Researcher: The target is the ATP-dependent dethiobiotin synthetase BioD from Planctomycetaceae, and the binder is a nanobody, each numbered sequentially along its chain.

Target sequence: MSSDLPEGNLEVMHGLFITGTDTEVGKTHVTCEIARTLSAAGSRVGLYKPVCSGGISGGDGTIVWDDLQRLNNALPEPVPVDRICPQRFVAPLAPPVAAREEGRTIDEQLLRTGIHGWDDAADVLLVEGVGGLLCPLTDRETVADLAVDFGFPLLIVSPQRLGTINHTLMTVEVARSRGLHVAGIVMNHVVPPADDSVASNAAEIASRAGVPVIAELPYHPSLGLPGSDPDVKIDWWKVIRATADTEGAVDSND

Starting nanobody: QVQLVESGGGLVQTGDSLRLSCAASGRTFSDFTMGWFRQAPGKERELVAAISRRGRNTYYADFAKGRFTISRDNAKNMLYLRMSSLKPEDTAVYYCAARYGYALRLRPEYIHYWGQGTQVTVSS

How does this design sit?

Modeller: Every structure and binding change here is a computational prediction rather than an observation. In the nanobody's CDR3, Tyr102 nestles among the target's Met13, Ile115, Leu125 and Phe152 and hydrogen-bonds to Asp119. Tyr100 lies against target Gln109, Arg112 and Thr113, while Arg99 and His112 engage Asp149. From CDR2, Arg53 and Arg54 form salt bridges with target Asp119 and Asp120.

Researcher: What does a candidate with Leu104Phe and Arg105Ser in CDR3 do?

Modeller: Predicted binding is greatly reduced, and no reliable complex emerges. Neither original residue holds a steady contact, so lost contacts don't explain it.

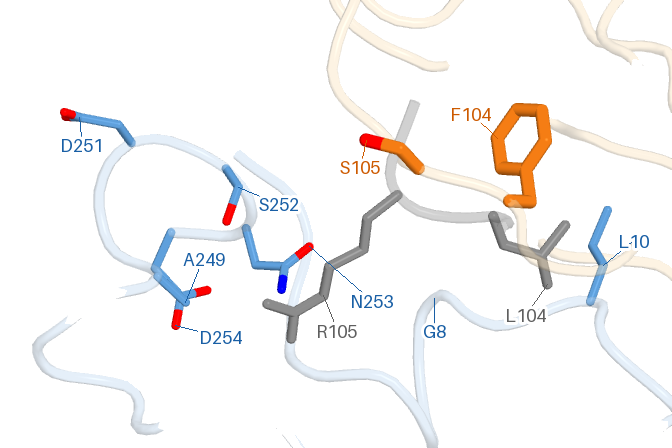
Leu104Phe and Arg105Ser near target Leu10 and Asp254, with old side chains gray, new ones orange and target residues blue. Here and below, any dashes link polar atoms that lie close in one sampled model; the text follows the consensus of the predictions, so the two can differ.

Researcher: And Tyr110Glu, further along that loop?

Modeller: Predicted binding is essentially unchanged. Tyrosine rests against target Val148 and hydrogen-bonds to the Arg178 backbone. Glutamate does neither and the nanobody repositions, suggesting those contacts are dispensable.

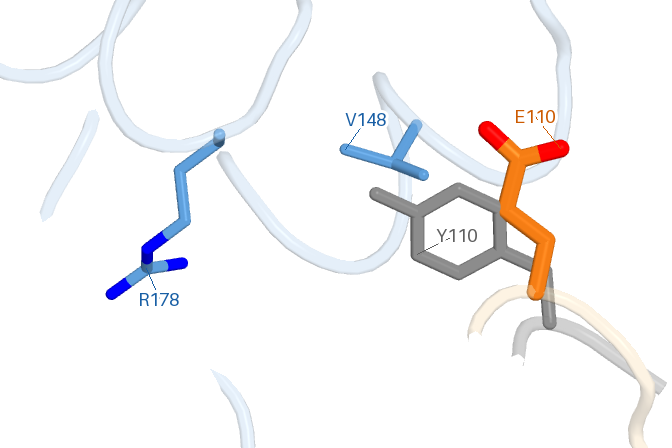
Tyr110Glu with target Val148 and Arg178.

Researcher: What about Arg54His in CDR2 with Arg99Ile in CDR3?

Modeller: Computed binding goes down sharply, leaving no dependable pose. Arg54 pairs with target Asp120, while Arg99 pairs with Asp149 and hydrogen-bonds to the Val148 and Asp149 backbone. Mostly neutral histidine and nonpolar isoleucine are poor substitutes for those charges, though either mutation could be responsible.

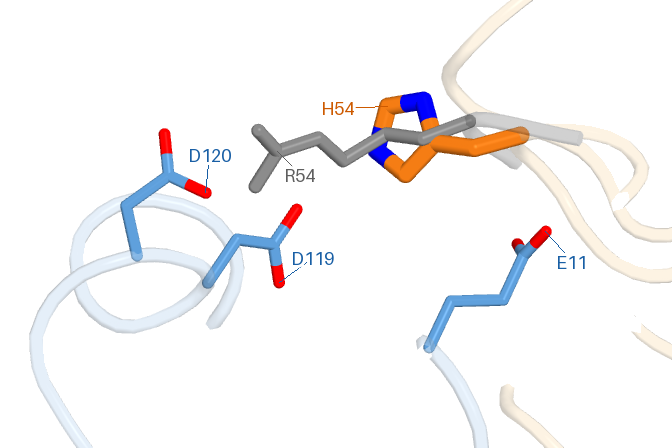
Arg54His with target Glu11, Asp119 and Asp120.

Researcher: How do Arg53His and Asn57Gln, both in CDR2, fare?

Modeller: The modelled interaction gets weaker. His53 keeps arginine's hydrogen bond and packing with target His116 but loses the Asp119 salt bridge. Gln57 settles against Glu11 and Val12, and the nanobody moves, gaining bonds to His116 while losing Tyr110's bond to Arg178. The missing salt bridge is one plausible cause.

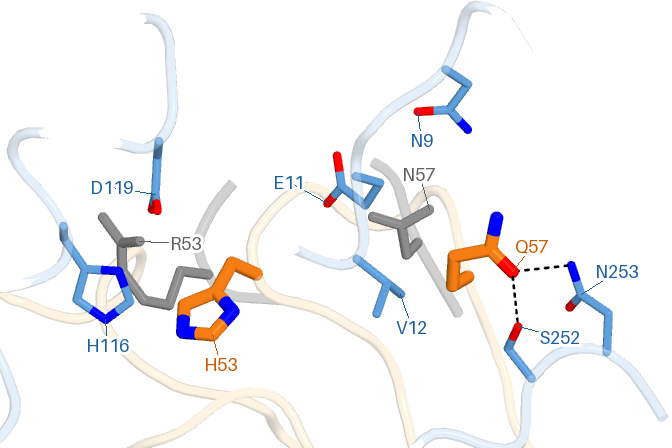
Arg53His and Asn57Gln with target Glu11, Val12, His116 and Asp119.

Researcher: Suppose Asp31Ser in CDR1 accompanies Arg53Thr.

Modeller: Predicted binding is severely reduced, and the nanobody cannot be placed with confidence. Asp31 ordinarily leans on target Thr113. Threonine is uncharged and probably too short to replace Arg53 at His116 and Asp119, but the two effects can't be separated.

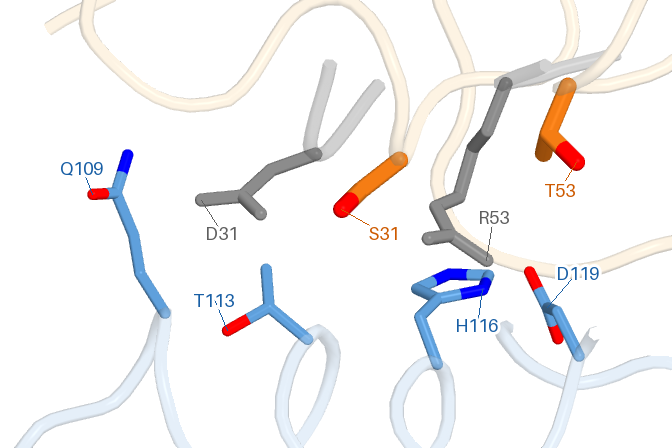
Asp31Ser and Arg53Thr with target Thr113, His116 and Asp119.

Researcher: What happens with Asp31His plus Arg107Ser in CDR3?

Modeller: Computed binding goes down. His31 still meets target Thr113, position 107 has no stable contact either way, and Tyr102 gains contact with His116. The contacts leave the decline unexplained.

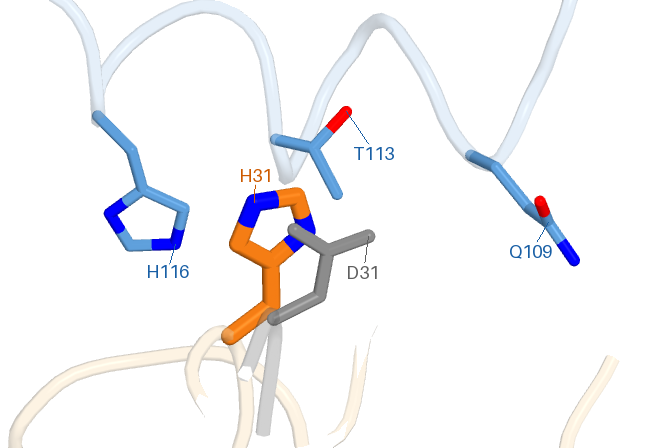
Asp31His with target Gln109, Thr113 and His116.

Researcher: And Asn57Thr alone?

Modeller: The modelled interaction stays about as strong. Asparagine only grazes the target, whereas threonine rests on its Val12, and the binder's Ser52 and Arg54 gain hydrogen bonds to Glu11. These additions bring no evident benefit, so the starting sequence remains the working design.

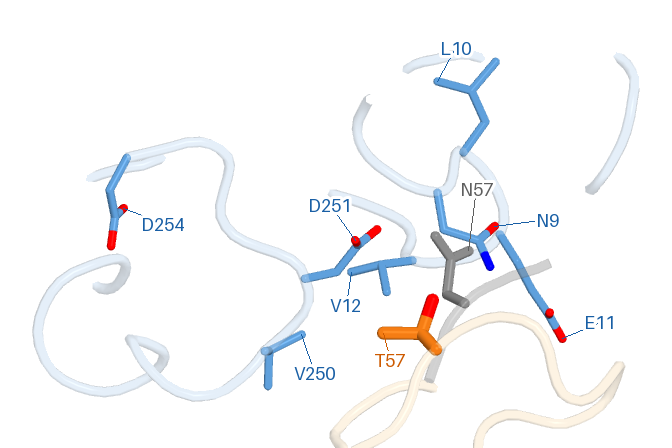
Asn57Thr with target Glu11 and Val12.

Researcher: What comes of Tyr110Arg with Ile111Val in CDR3?

Modeller: Predicted binding is improved, and both mutations enter the working design. Arg110 keeps tyrosine's contact with target Val148 but hydrogen-bonds to the backbone of Gly179 instead of Arg178. The nanobody shifts, and Arg99 no longer packs against Asp149. Arginine's long chain and hydrogen-bond donors may suit this edge. Position 111 has no steady contact before or after, but could influence loop shape, so neither mutation gets sole credit.

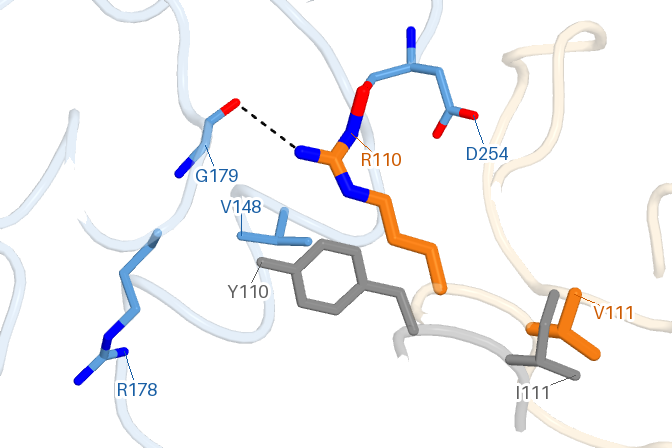
Tyr110Arg and Ile111Val with target Val148, Arg178 and Gly179.

Researcher: From there, what do Arg105His and Leu106Asp in CDR3 do?

Modeller: They make the modelled interaction weaker. Arg105 skims target Asp251 and Asp254, and Leu106 has no lasting contact. Their replacements merely brush Gly8 and Leu5, and in the altered pose Arg110 loses its bond to Gly179. A more negative loop may be less welcome near those aspartates.

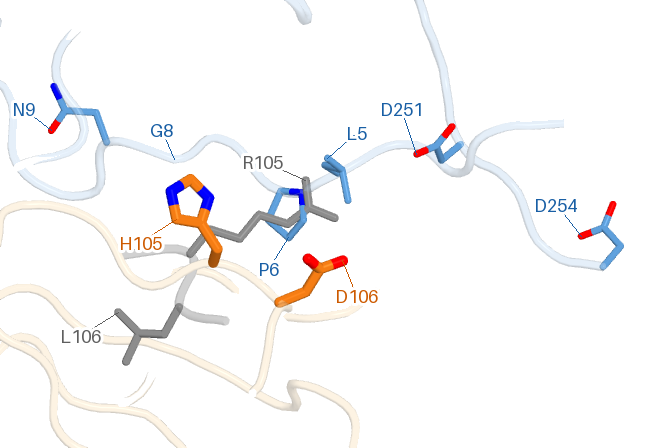
Arg105His and Leu106Asp with target Leu5, Gly8, Asp251 and Asp254.

Researcher: How about Gly101Pro and Arg107Phe in the same loop?

Modeller: Computed binding goes down steeply, with no trustworthy pose. Gly101 lightly touches target Asp149 and Phe150, and Arg107 grazes Val250 and Asp251. Proline might distort the backbone between Tyr100 and Tyr102, though the charge lost at 107 could also matter.

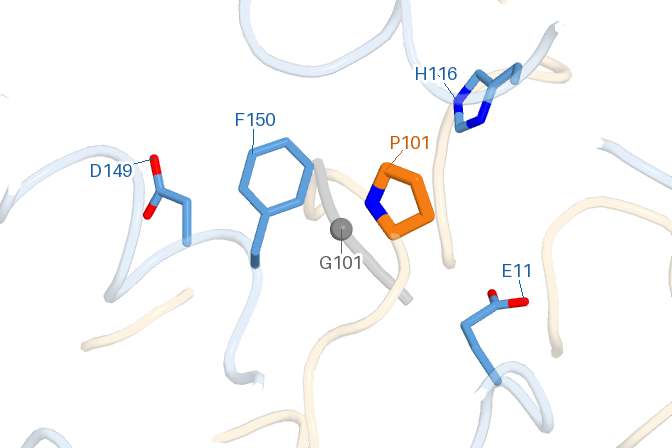
Gly101Pro with target His116, Asp149 and Phe150.

Researcher: What if Arg27Ser in CDR1 is paired with Arg53Thr?

Modeller: The modelled interaction gets much weaker. In the working design, Arg27 hydrogen-bonds to target Gln109, and Arg53 holds His116 and Asp119. Both shorter replacements hardly reach those partners, and new bonds to His116 from Asp31 and Tyr102 don't compensate. Every candidate replacing Arg53 has fared worse, which suggests it matters, although each carries another mutation.

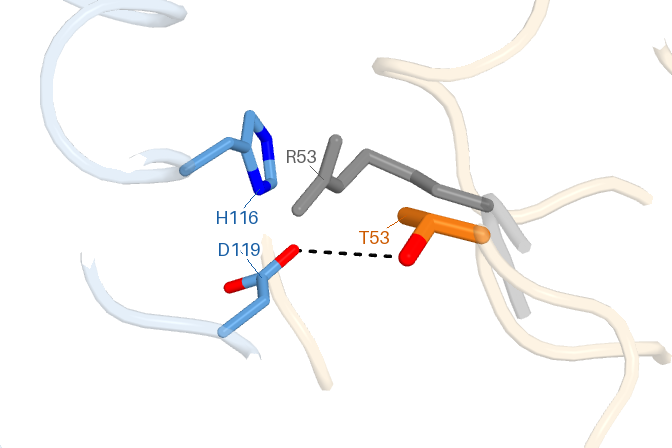
Arg53Thr with target His116 and Asp119.

Researcher: And Ala103Pro in CDR3?

Modeller: Computed binding goes up, and this mutation joins the working design. Alanine has no steady contact, whereas proline sits against target Gly151 and Glu247. As the nanobody resettles, Tyr102 gains Phe150 but gives up its Asp119 hydrogen bond, Arg99 packs against Asp149 again, and Arg110 bonds to the Arg178 backbone. The ring probably supplies both packing surface and a helpful backbone constraint.

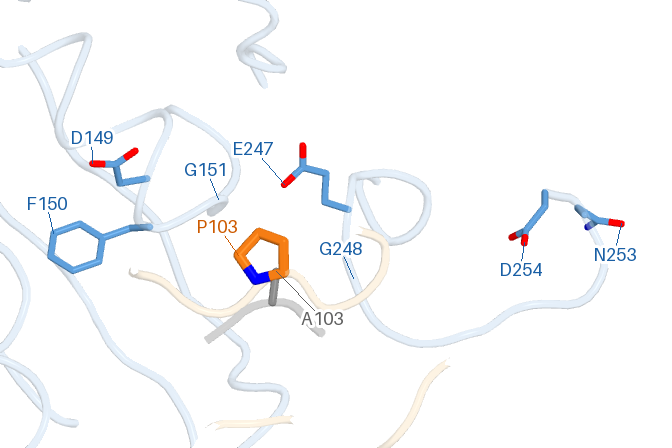
Ala103Pro with target Phe150, Gly151 and Glu247.

Researcher: What does Tyr59Phe in CDR2 with Tyr102Phe do?

Modeller: It leaves predicted binding practically unchanged, so neither is kept. Position 59 stays clear of steady contact. Phe102 retains target Met13, Ile115, Phe150 and Phe152, trading Leu125 for His116. This largely hydrophobic patch appears not to need the hydroxyl.

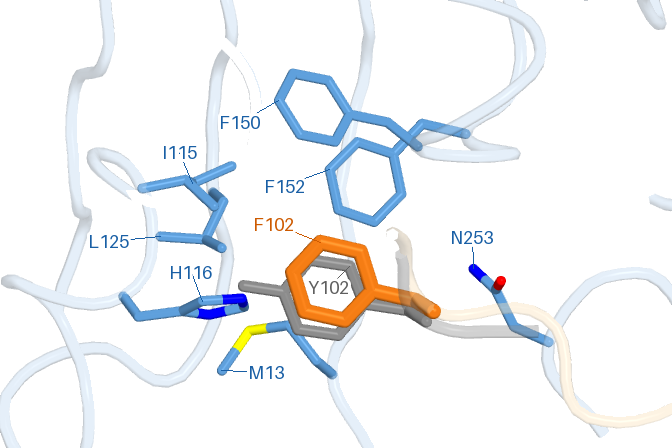
Tyr102Phe with target Met13, Ile115, His116, Leu125, Phe150 and Phe152.

Researcher: And Leu104Val by itself?

Modeller: Predicted binding is heavily reduced. Leucine only brushes target Glu247 and Gly248, and valine makes no steady contact. The nanobody shifts and Pro103 loses Gly151, although Asp31, Tyr100 and Tyr102 gain hydrogen bonds. Leucine may support the loop's shape, which would also fit the Leu104Phe candidate, but contacts alone don't account for so large a drop.

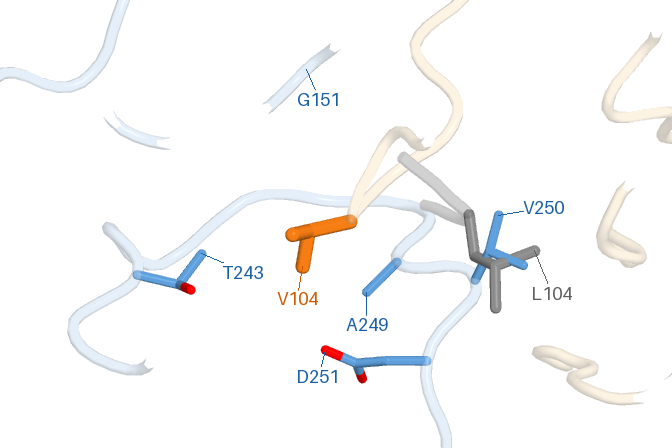
Leu104Val near target Gly151 and Ala249, with the old binder laid onto the new pose.

Researcher: Where do Arg99Leu and Tyr102Leu lead?

Modeller: To a weaker modelled interaction. Leu99 loses arginine's bonds to the target's Val148 and Asp149 backbone and its salt bridge, which by now is with Glu247. Leu102 keeps Ile115, Phe150 and Phe152 and adds a backbone bond to Asp149, but loses Met13 and Leu125. The nanobody moves, gaining contacts through Asp31 and CDR2, while His112 releases Asp149 and Arg110 loses its Arg178 bond. Both the missing charge and the missing ring may contribute.

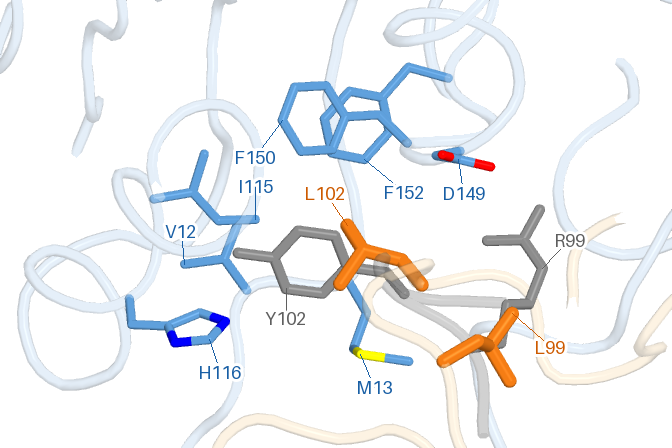
Arg99Leu and Tyr102Leu with target Met13, Ile115, Asp149, Phe150 and Phe152.

Researcher: What about Pro103Arg?

Modeller: Computed binding goes down. Arginine forms a salt bridge with target Asp254 but abandons proline's contacts with Gly151 and Glu247. In the shifted pose, Tyr102 regains its Asp119 bond and loses Phe150, as with alanine at 103. That supports the idea that proline helps seat its neighbour.

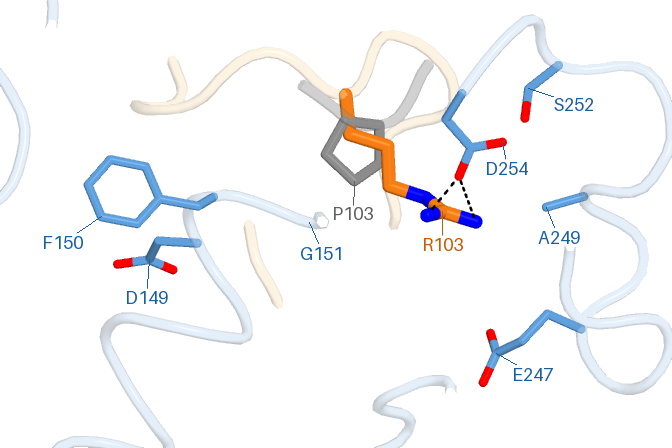
Pro103Arg with target Gly151, Glu247 and Asp254.

Researcher: Which design comes out best overall?

Modeller: The one carrying Ala103Pro, Tyr110Arg and Ile111Val. Its predicted binding is greatly improved over the start, with moderate confidence in the interface.

Final nanobody: QVQLVESGGGLVQTGDSLRLSCAASGRTFSDFTMGWFRQAPGKERELVAAISRRGRNTYYADFAKGRFTISRDNAKNMLYLRMSSLKPEDTAVYYCAARYGYPLRLRPERVHYWGQGTQVTVSS

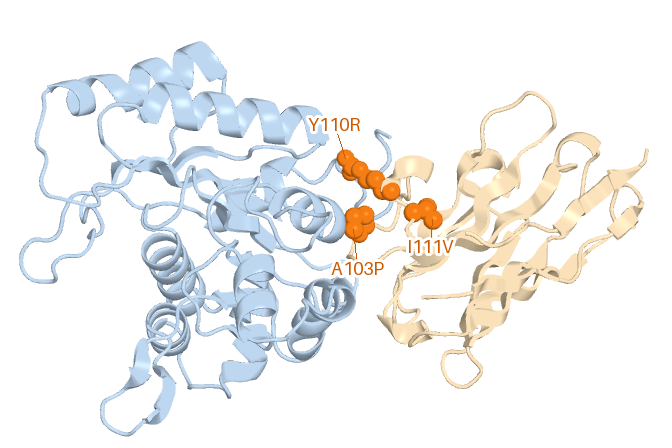
The whole final complex, with the target pale blue, the binder pale orange and side chains that differ from the start as orange spheres.

Researcher: So what does this target want from a binder?

Modeller: The predictions favor an aromatic residue at binder position 102, against target Met13, Ile115, Phe150 and Phe152, followed by proline at 103 and leucine at 104. Around that patch, they favor arginines at 53, 54 and 99, facing target Asp119, Asp120, and Glu247 and the Val148 and Asp149 backbone, although that evidence comes from paired mutations. Arg110 with Val111 suits the edge near target Val148. The binder's Arg27, Tyr100 and His112 complete the interface at target Gln109, Thr113 and Asp149.

They disfavor shortening or neutralizing those arginines, replacing Leu104, or trading Pro103's packing for a salt bridge. Proline at 101 is suspect, and CDR3 residues with little target contact should not be assumed free to change.